The target was an NTPase from Spirochaetota.

Target sequence: MFNKLTLIVSPIGGGKTRYLSNLNLPSPHCGVVTSSNIEKTIYHIKDLAGGEERLLLSEAYLPNARRFGRFFVLEETFDWANERIISNLEASKAVVFDEIGRIEIEGWGLKSSFLKALRTPAIEIYAAVRDTLLDQVLKTFDLEERIARIMHL

Starting antibody Fv, numbered sequentially along each chain: VH: EVQLVESGAEVKKPGSSVKVSCKASGDTSKYKVFSWVRQAPGQGLEWMGGIYAKLGRGNYAQKFQGRVTITADESTSTAYMELSSLRSEDTAVYYCARELIKQEGNLIETLAMGVWGQGTTVTVSS VL: QSALTQPASVSGSLGQSVTISCTGSSSIDIGSNYVSWYQQHPGKAPNLMIYDDKRASGVSNRFSGSKSGNTASLTISGLQAEDEADYYCSSKQGLTTSVFGGGTKLTVL

The two are predicted to dock like this:
């Protein structure tokens, strides 16, 4: 029996993070949301369960970061985020993934916590996906039969 | 008011394929998914599969995996169901239906098969 | 095997009430999923009667649906001859995925 998956499908800049932040989610819930500066050159990720926020990626050089496109990405921040999500899944009625995208398709980012969430009984999953990556995300994670609700921004 | 019109009856030989069309007309704003349901003589309704056009591929009941393909064309409000490797037990009436949506703000989910086609009789005999 | 369990037949006299049950399984949960009910007269396409707790447009208030646990029920009050038909439950299991019950033949005596 599949847990319920709500997909939020959005074009670039379509407001999926703002939409997710305004949802009336079942309590208790866990997951992450990201935020950026106005220029979109620095991003932070916030643990919803605990409220801690950490630097995730920057266009400026970061030591010990992995290059991904125009960004330097802190893999240890992803490791922290995945651990925070996984440790809270059993206690939560819902989990939020602010974006499942190219990093996860390539096998890292939030992939491990997302896969764990897909296997966690009874949890409601809210996942945002960019419209241009939708087909690849659906195939990579075998999601087509799991979708219960969908929103196109 | 929505209407669904299916293609005409078909007589087929075992091993061949059949493709049934389903065209929706009227105000389809409350309906998003095309579904296919069949009914063999004297038997109950059997869900075959459905498609939400914006997601592309159809989803199918396990019994039909590998033999059925459902496609949809939003521009013409038409769906197609193709069933291959036909057998005598595939003799049935094939219904298309459209699924009524529940919309809460911008979130969409499906509730029920709100409107049905008239049915397409497919007879498989040698 | 039908995904949802319905009695094969039920009967009632004119003016009486009948209830048709629809039960999921360990692998098919209908308690947290939408259930709908369809009426089918011989030679005709099915007609939506009930979806969730609501009547479809034009359906008499003699028809009502309810759900408790993993069992849904269709109740038809004030039975009339025209109610004699086959009745199917269905449940949404995802955006595009549905399952059906085996159907119940209602005979009006």
């Amino acid at each position: 029996m599949f847990n319920k998956l709500t997909l939020i499908v959005s074009p670039i800049g379509g407001g999926k993070t703002r939409y997710l932040s305004n949802l009336n989610l079942p309590s208790p819930h866990c997951g992450v949301v990201t935020s950026s500066n106005i220029e979109k050159t620095i991003y932070h990720i916030k643990d919803l369960a605990g409220g801690e926020e950490r630097l995730l990626l920057s266009e400026a050089y970061l030591p010990n970061a992995r290059r991904f496109g125009r960004f330097f990405v802190l893999e240890e921040t992803f490791d922290w985020a995945n651990e925070r999500i996984i440790s809270n899944l059993e206690a939560s009625k819902a989990v939020v993934f602010d974006e499942i995208g190219r990093i996860e398709i390539e096998g890292w980012g939030l992939k491990s916590s997302f896969l764990k969430a897909l296997r966690t009984p009874a949890i409601e999953i809210y996942a945002a996906v960019r419209d241009t990556l939708l087909d690849q995300v659906l195939k990579t994670f075998d999601l087509e039969e799991r979708i219960a609700r969908i929103m196109h921004l | 008011e929505v209407q669904l019109v299916e293609s005409g009856a078909e007589v087929k030989k075992p091993g061949s394929s059949v493709k049934v069309s389903c065209k929706a007309s009227g105000d389809t704003s409350k309906y998003k998914v095309f579904s296919w349901v069949r009914q063999a003589p004297g038997q109950g309704l059997e869900w075959m599969g459905g498609i939400y056009a914006k997601l592309g591929r159809g989803n199918y009941a396990q019994k039909f995996q590998g033999r059925v393909t459902i496609t949809a064309d939003e521009s013409t409000s038409t769906a197609y169901m193709e069933l291959s490797s036909l057998r005598s037990e595939d003799t049935a009436v094939y219904y298309c239906a459209r699924e009524l949506i529940k919309q809460e703000g911008n979130l969409i989910e499906t509730l029920a098969m709100g409107v049905w086609g008239q049915g397409t009789t497919v007879t498989v005999s040698s | 095997q039908s995904a949802l369990t319905q009695p094969a037949s039920v009967s009632g006299s004119l003016g009486q009430s009948v209830t048709i049950s629809c039960t999921g399984s360990s692998s098919i949960d209908i308690g947290s999923n939408y259930v709908s009910w369809y009426q089918q007269h011989p030679g005709k396409a099915p007609n939506l009667m009930i979806y969730d707790d609501k009547r479809a447009s034009g359906v008499s208030n003699r028809f009502s649906g309810s759900k408790s646990g993993n069992t849904a029920s269709l109740t038809i009050s004030g039975l009339q001859a025209e109610d004699e038909a086959d009745y199917y439950c269905s449940s949404k299991q995802g955006l595009t995925t549905s399952v059906f019950g085996g159907g119940t033949k209602l005979t009006v005596l």

Every structure and every change in binding described here was computed, not measured.

## Round 1: VH 52 and VL 28

The first substitutions were VH tyrosine 52 to arginine and VL isoleucine 28 to valine. The tyrosine had rested against target Ile150, while the isoleucine had no consistent contact. In this variant, predicted recognition of the target was far poorer.

No reliable bound structure emerged. A charge may have been unwelcome beside the hydrophobic Ile150, although the two effects could not be separated. The starting design remained the incumbent, the best so far.

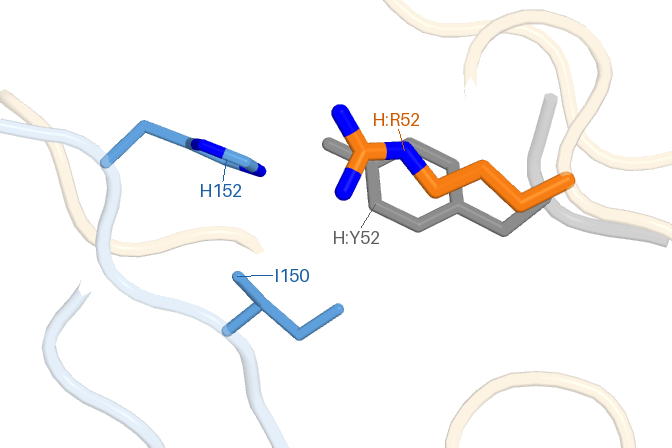
VH tyrosine 52 to arginine, with the old side chain gray, the new one orange, and target Ile150 and His152 blue. Each close-up shows one of several predicted models, with close polar atoms joined by dashes; the text counts only contacts that most of the models share.

## Round 2: VH 106 and VL 94

VH asparagine 106, which lay against target Met151, went to arginine. VL glycine 94, which grazed target Ile147 and Ala148, went to aspartate. The call for this pair was that predicted binding fell sharply.

The variant could not be placed with confidence and was dropped. Both substitutions added bulk and charge, which the interface perhaps could not accommodate.

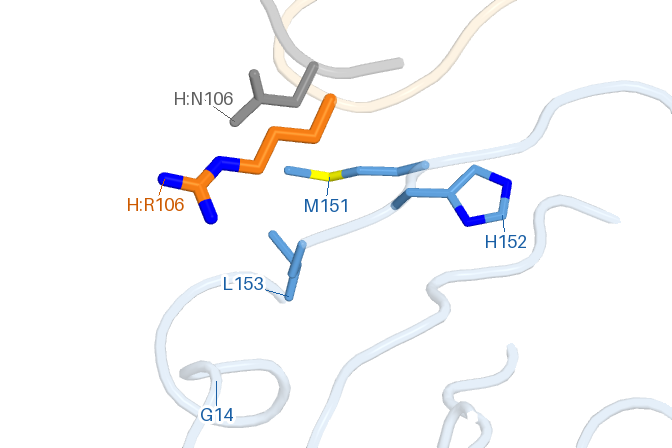
VH asparagine 106 to arginine, overlaid on the incumbent's pose near target Met151, His152 and Leu153.

## Round 3: VH 107 and VH 112

VH leucine 107, which touched target Arg149 and Met151, became phenylalanine. VH alanine 112, with no regular contact, became serine. Once both were in the sequence, computed affinity was lower.

The ring kept the leucine's partners and added target Thr6, Ile8, Tyr19 and Leu23, while new salt bridges formed elsewhere. These gains did not explain the loss, a reminder that more contact need not improve a design. The incumbent stayed.

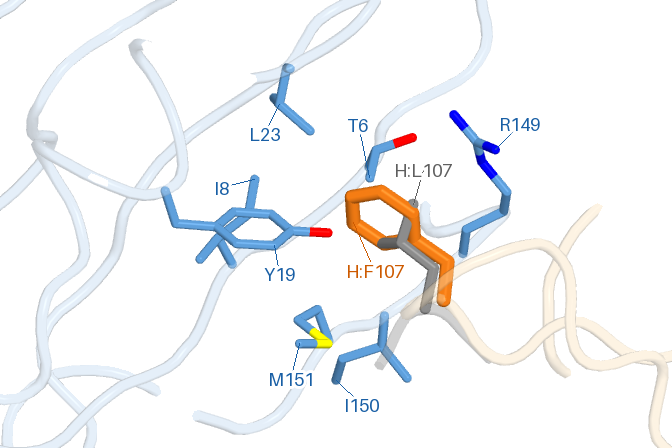
VH leucine 107 to phenylalanine among target Thr6, Ile8, Tyr19, Leu23, Arg149 and Met151.

## Round 4: VH 54 and VH 107

VH lysine 54 to arginine accompanied VH leucine 107 to phenylalanine. The lysine had touched target His152, and the leucine target Arg149 and Met151. This variant was predicted to bind less tightly than the incumbent.

The arginine gained a hydrogen bond to His152, and the ring again reached further. Two losses sharing phenylalanine suggested that it fitted poorly, though it was never tested alone. Neither substitution was kept.

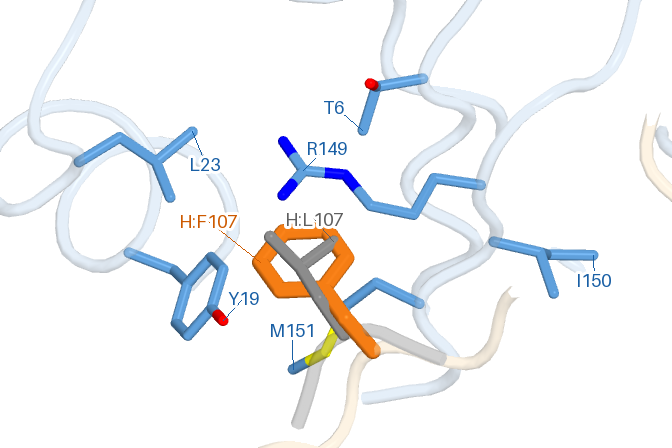
VH leucine 107 to phenylalanine beside target Thr6, Tyr19, Leu23, Arg149 and Met151.

## Round 5: VH 52 and VL 32

VH tyrosine 52, the neighbor of target Ile150, went to leucine. VL serine 32, whose backbone hydrogen-bonded to target Lys4, went to methionine. Modelled affinity following these substitutions turned out far lower.

The variant had no trustworthy pose and was discarded. Together with round 1, this hinted that the aromatic ring mattered beyond simple hydrophobicity, but the methionine could also have been responsible.

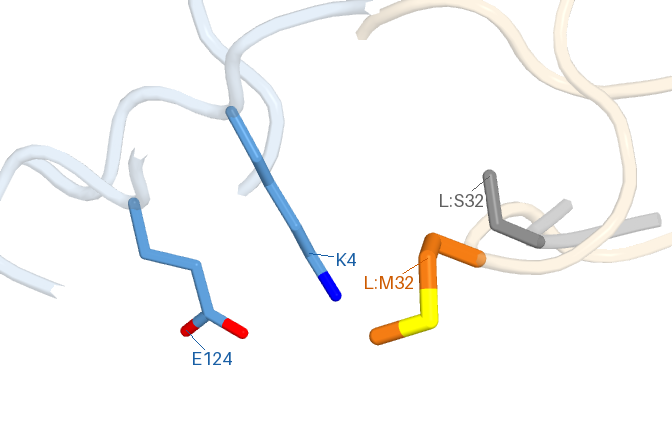
VL serine 32 to methionine near target Lys4 and Glu124.

## Round 6: VH 106 and VH 108

VH asparagine 106, beside target Met151, became serine. VH isoleucine 108, joined to target Ile150 by a hydrogen bond between backbones, became asparagine. Carrying both, the binder was expected to attach much less firmly.

Its position was uncertain, and the incumbent stood. Side chains influence backbone shape, so losing the strand-favoring isoleucine may have unsettled that pairing in CDR-H3.

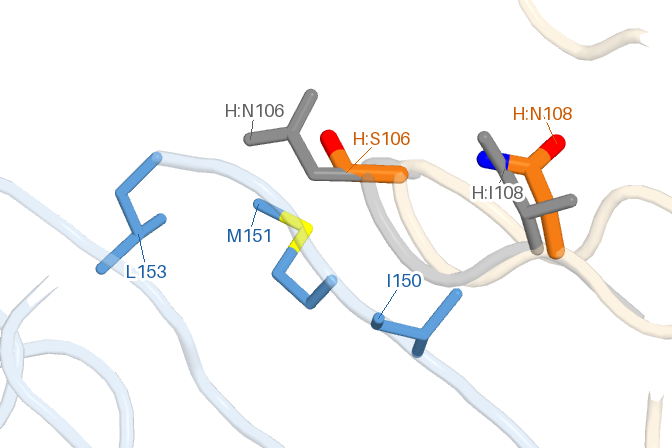
VH asparagine 106 to serine and VH isoleucine 108 to asparagine, with target Ile150, Met151 and Leu153.

## Round 7: VH 59 and VH 107

VH asparagine 59 and VH leucine 107 both went to phenylalanine. The asparagine had hydrogen-bonded to the backbone of target Glu144 and touched Glu145; the leucine had met target Arg149 and Met151. Predicted recognition of the target was much poorer.

No convincing complex formed, and the pair was rejected. Phenylalanine's side chain cannot supply asparagine's hydrogen bond, which plausibly made this loss deeper than those of rounds 3 and 4.

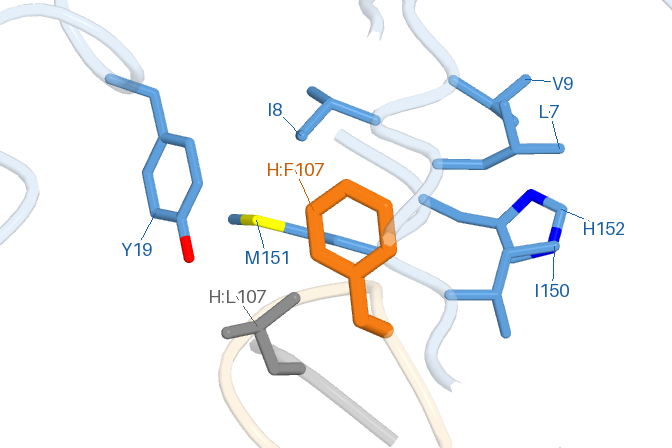
VH leucine 107 to phenylalanine, overlaid on the incumbent's pose near target Ile8, Tyr19, Ile150 and Met151.

## Round 8: VH 106 and VH 107

This round combined VH asparagine 106 to valine with VH leucine 107 to isoleucine. Both original residues had touched target Met151, and the leucine also Arg149. The prediction was that binding went far down.

Without a dependable pose, the cause remained unclear. Every replacement of VH Asn106 had come with a large loss, suggesting that its compact amide was useful. The incumbent was retained.

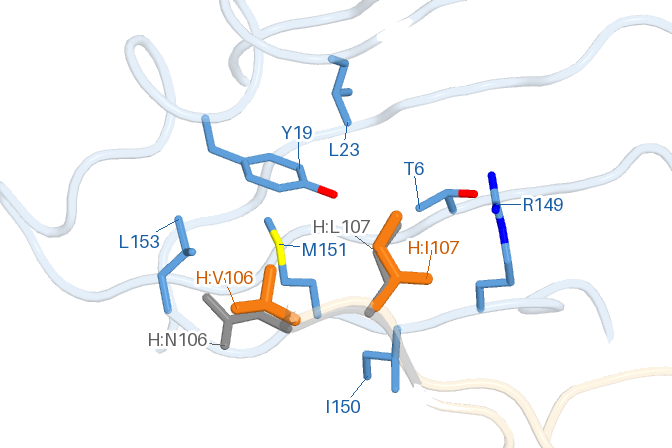
VH leucine 107 to isoleucine and VH asparagine 106 to valine, near target Leu23, Arg149, Met151 and Leu153.

## Round 9: VL 28 and VL 95

VL isoleucine 28, with no lasting contact, became valine, and VL leucine 95 became phenylalanine. The leucine had leaned on target Ile147 and Ile150, sharing a backbone hydrogen bond with Ile147. With these in the sequence, predicted affinity was higher.

The phenylalanine preserved those contacts and added target Ala148, while the valine brushed target Met1. VH Asn106 gained a hydrogen bond to the target's His152 backbone, and VH Ile108 settled against Ile150. The ring probably covered this hydrophobic patch better, though the valine may have contributed. Both entered the new incumbent.

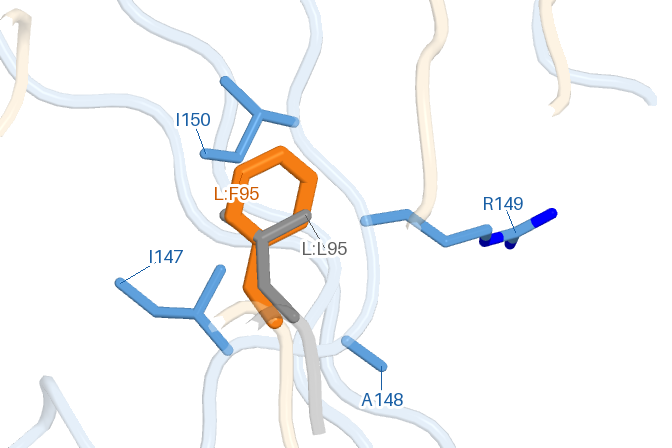
VL leucine 95 to phenylalanine beside target Ile147, Ala148, Arg149 and Ile150.

## Round 10: VH 53 and VL 94

VH alanine 53, which had no stable contact, went to serine. VL glycine 94, now skimming target Glu145 and Ile147, went to alanine. Computed affinity turned out higher.

The new methyl group may have filled a small gap, since VL Ala94 rested on Glu145 while the serine found no partner. Elsewhere, VH Leu107 reached target Leu23, and VH Asn59 lost its packing against target Glu144. Both substitutions were carried forward.

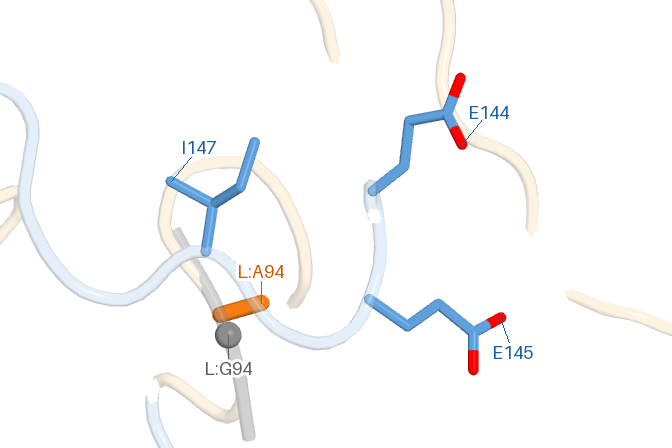
VL glycine 94 to alanine near target Glu144, Glu145 and Ile147.

## Round 11: VH 31 and VH 108

VH tyrosine 31, lying against target His152, became leucine. VH isoleucine 108, which both touched and backbone-paired with target Ile150, became glutamate. With this pair, the binder was predicted to attach far less firmly.

The backbone bond survived, but both positions lost their packing, and VH Asn106 lost its backbone pairing with His152. Removing the ring and placing a charge beside Ile150 were both plausible costs. The incumbent held.

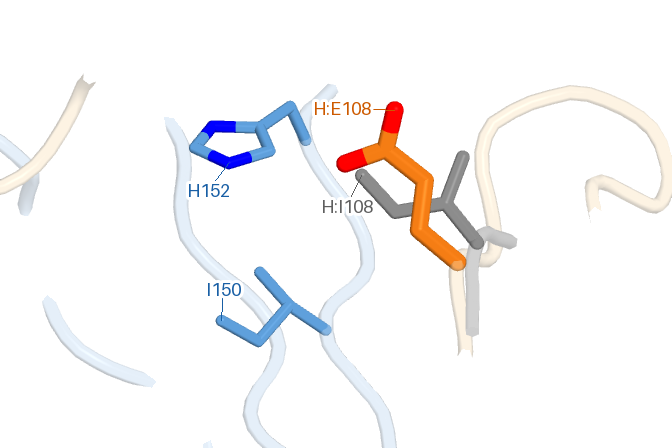
VH isoleucine 108 to glutamate beside target Ile150 and His152.

## Round 12: VH 107 and VL 94

VH leucine 107, touching target Leu23, Arg149 and Met151, went to isoleucine. VL alanine 94, against target Glu145, returned to glycine. In this variant, modelled recognition was poorer.

Isoleucine, which branches nearer the backbone, no longer reached Leu23, and glycine made only glancing contact with target Glu145 and Ile147. Either loss could have accounted for the decline, and neither substitution was kept.

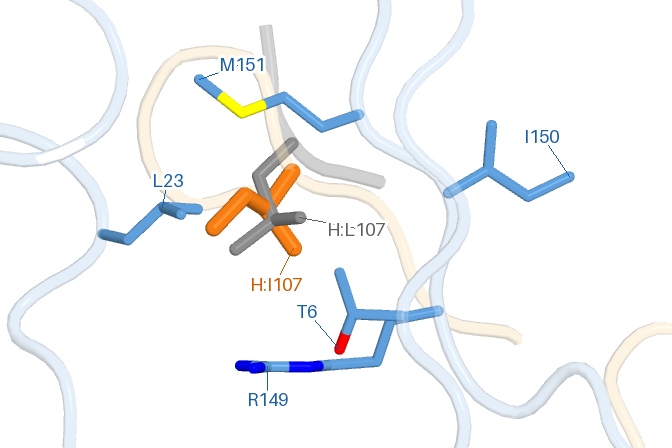
VH leucine 107 to isoleucine among target Thr6, Leu23, Arg149 and Met151.

## Round 13: VH 58 and VH 110

The substitutions were VH glycine 58 to alanine and VH threonine 110 to valine, at positions without persistent target contact. The call here was that predicted binding went up.

Neither new residue engaged the target, but neighbors did: VH Leu55 met target His152, VH Arg57 met target Leu138, and VH Asn59 hydrogen-bonded to target Glu144. One or both substitutions may have steadied the loops, as alanine permits fewer backbone shapes than glycine. This variant became the incumbent.

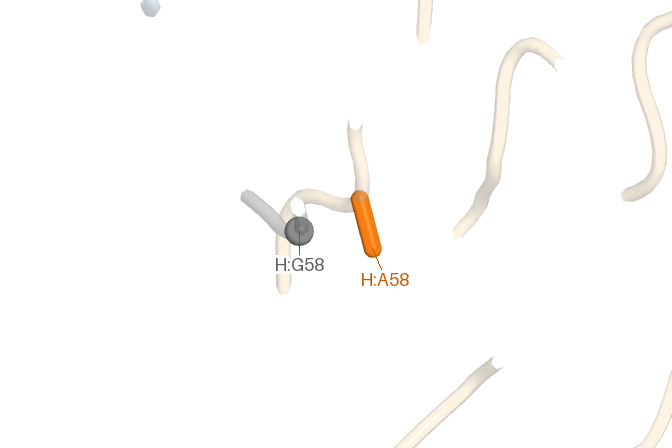
VH glycine 58 to alanine, with no target residue near enough to be drawn.

## Round 14: VH 54 and VL 95

VH lysine 54, against target His152, became arginine. VL phenylalanine 95, which covered target Ile147, Arg149 and Ile150, reverted to leucine. This variant was expected to bind far less tightly than the incumbent.

The leucine retained only Ile147, including the backbone bond, and the arginine scarcely reached His152. This supported the reading of round 9, although the arginine had also featured in an earlier loss. The pair was set aside.

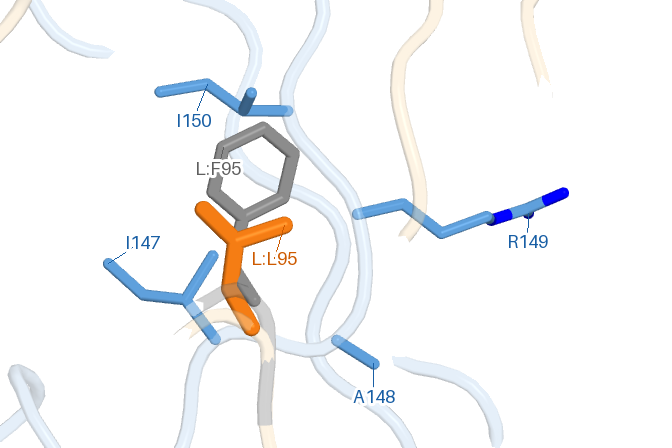
VL phenylalanine 95 to leucine beside target Ile147, Ala148, Arg149 and Ile150.

## Round 15: VL 33 and VL 95

VL asparagine 33, in faint contact with target Lys4, went to glutamine. VL phenylalanine 95, backbone-paired with target Ile147 and also touching Arg149 and Ile150, went to proline. Predicted affinity turned out far lower.

Proline still touched both isoleucines, but the backbone bond vanished, probably because proline lacks an amide hydrogen and constrains the loop. The glutamine gained a hydrogen bond to Lys4 while VL Ser32 lost its own. The incumbent was unchanged.

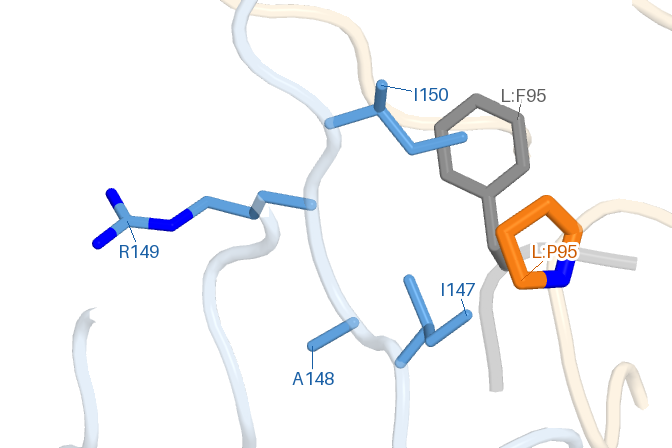
VL phenylalanine 95 to proline beside target Ile147, Ala148, Arg149 and Ile150.

## What the predictions favored

The best design came from round 13 and was predicted to bind far better than the start. It carried VH Ser53, Ala58 and Val110, with VL Val28, Ala94 and Phe95.

Final sequence: VH: EVQLVESGAEVKKPGSSVKVSCKASGDTSKYKVFSWVRQAPGQGLEWMGGIYSKLGRANYAQKFQGRVTITADESTSTAYMELSSLRSEDTAVYYCARELIKQEGNLIEVLAMGVWGQGTTVTVSS VL: QSALTQPASVSGSLGQSVTISCTGSSSVDIGSNYVSWYQQHPGKAPNLMIYDDKRASGVSNRFSGSKSGNTASLTISGLQAEDEADYYCSSKQAFTTSVFGGGTKLTVL

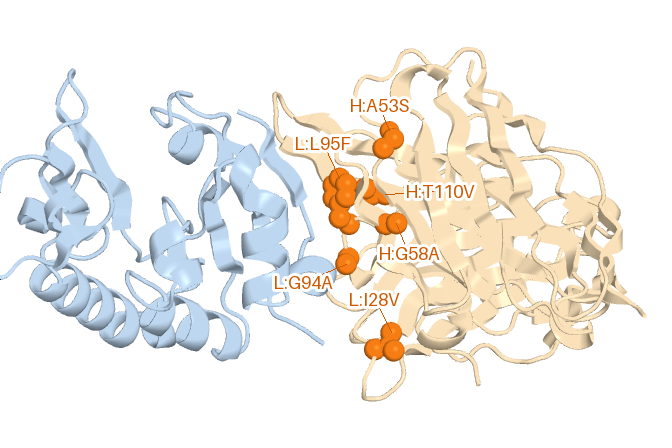
The final complex, with the target pale blue, the binder pale orange and the side chains that differ from the start as orange spheres.

The predictions favored backbone hydrogen bonds along target Ile147 to His152, surrounded by close packing. VL Phe95 paired with target Ile147, VH Ile108 with target Ile150, and VH Asn106 with target His152. These positions appeared to need an aromatic ring, a branched hydrophobic side chain and a small amide, respectively. Tyrosines at VH 31 and 52 lay against His152, and leucine at VH 107 spanned target Leu23, Arg149 and Met151.

The target's acidic residues were met mostly by polar partners. VH Arg57 formed salt bridges with Asp135 and Glu144, VH Asn59 hydrogen-bonded to Glu144, and VL Thr97 to Glu145, where the small VL Ala94 also fitted. Modest substitutions beside the contact residues seemed helpful too.

The predictions disfavored variants with charge at VH 52, 106 or 108 or VL 94, phenylalanine at VH 59 or 107, isoleucine at VH 107, arginine at VH 54, or leucine or proline at VL 95. Because substitutions always came in pairs, each single-position preference remained an inference.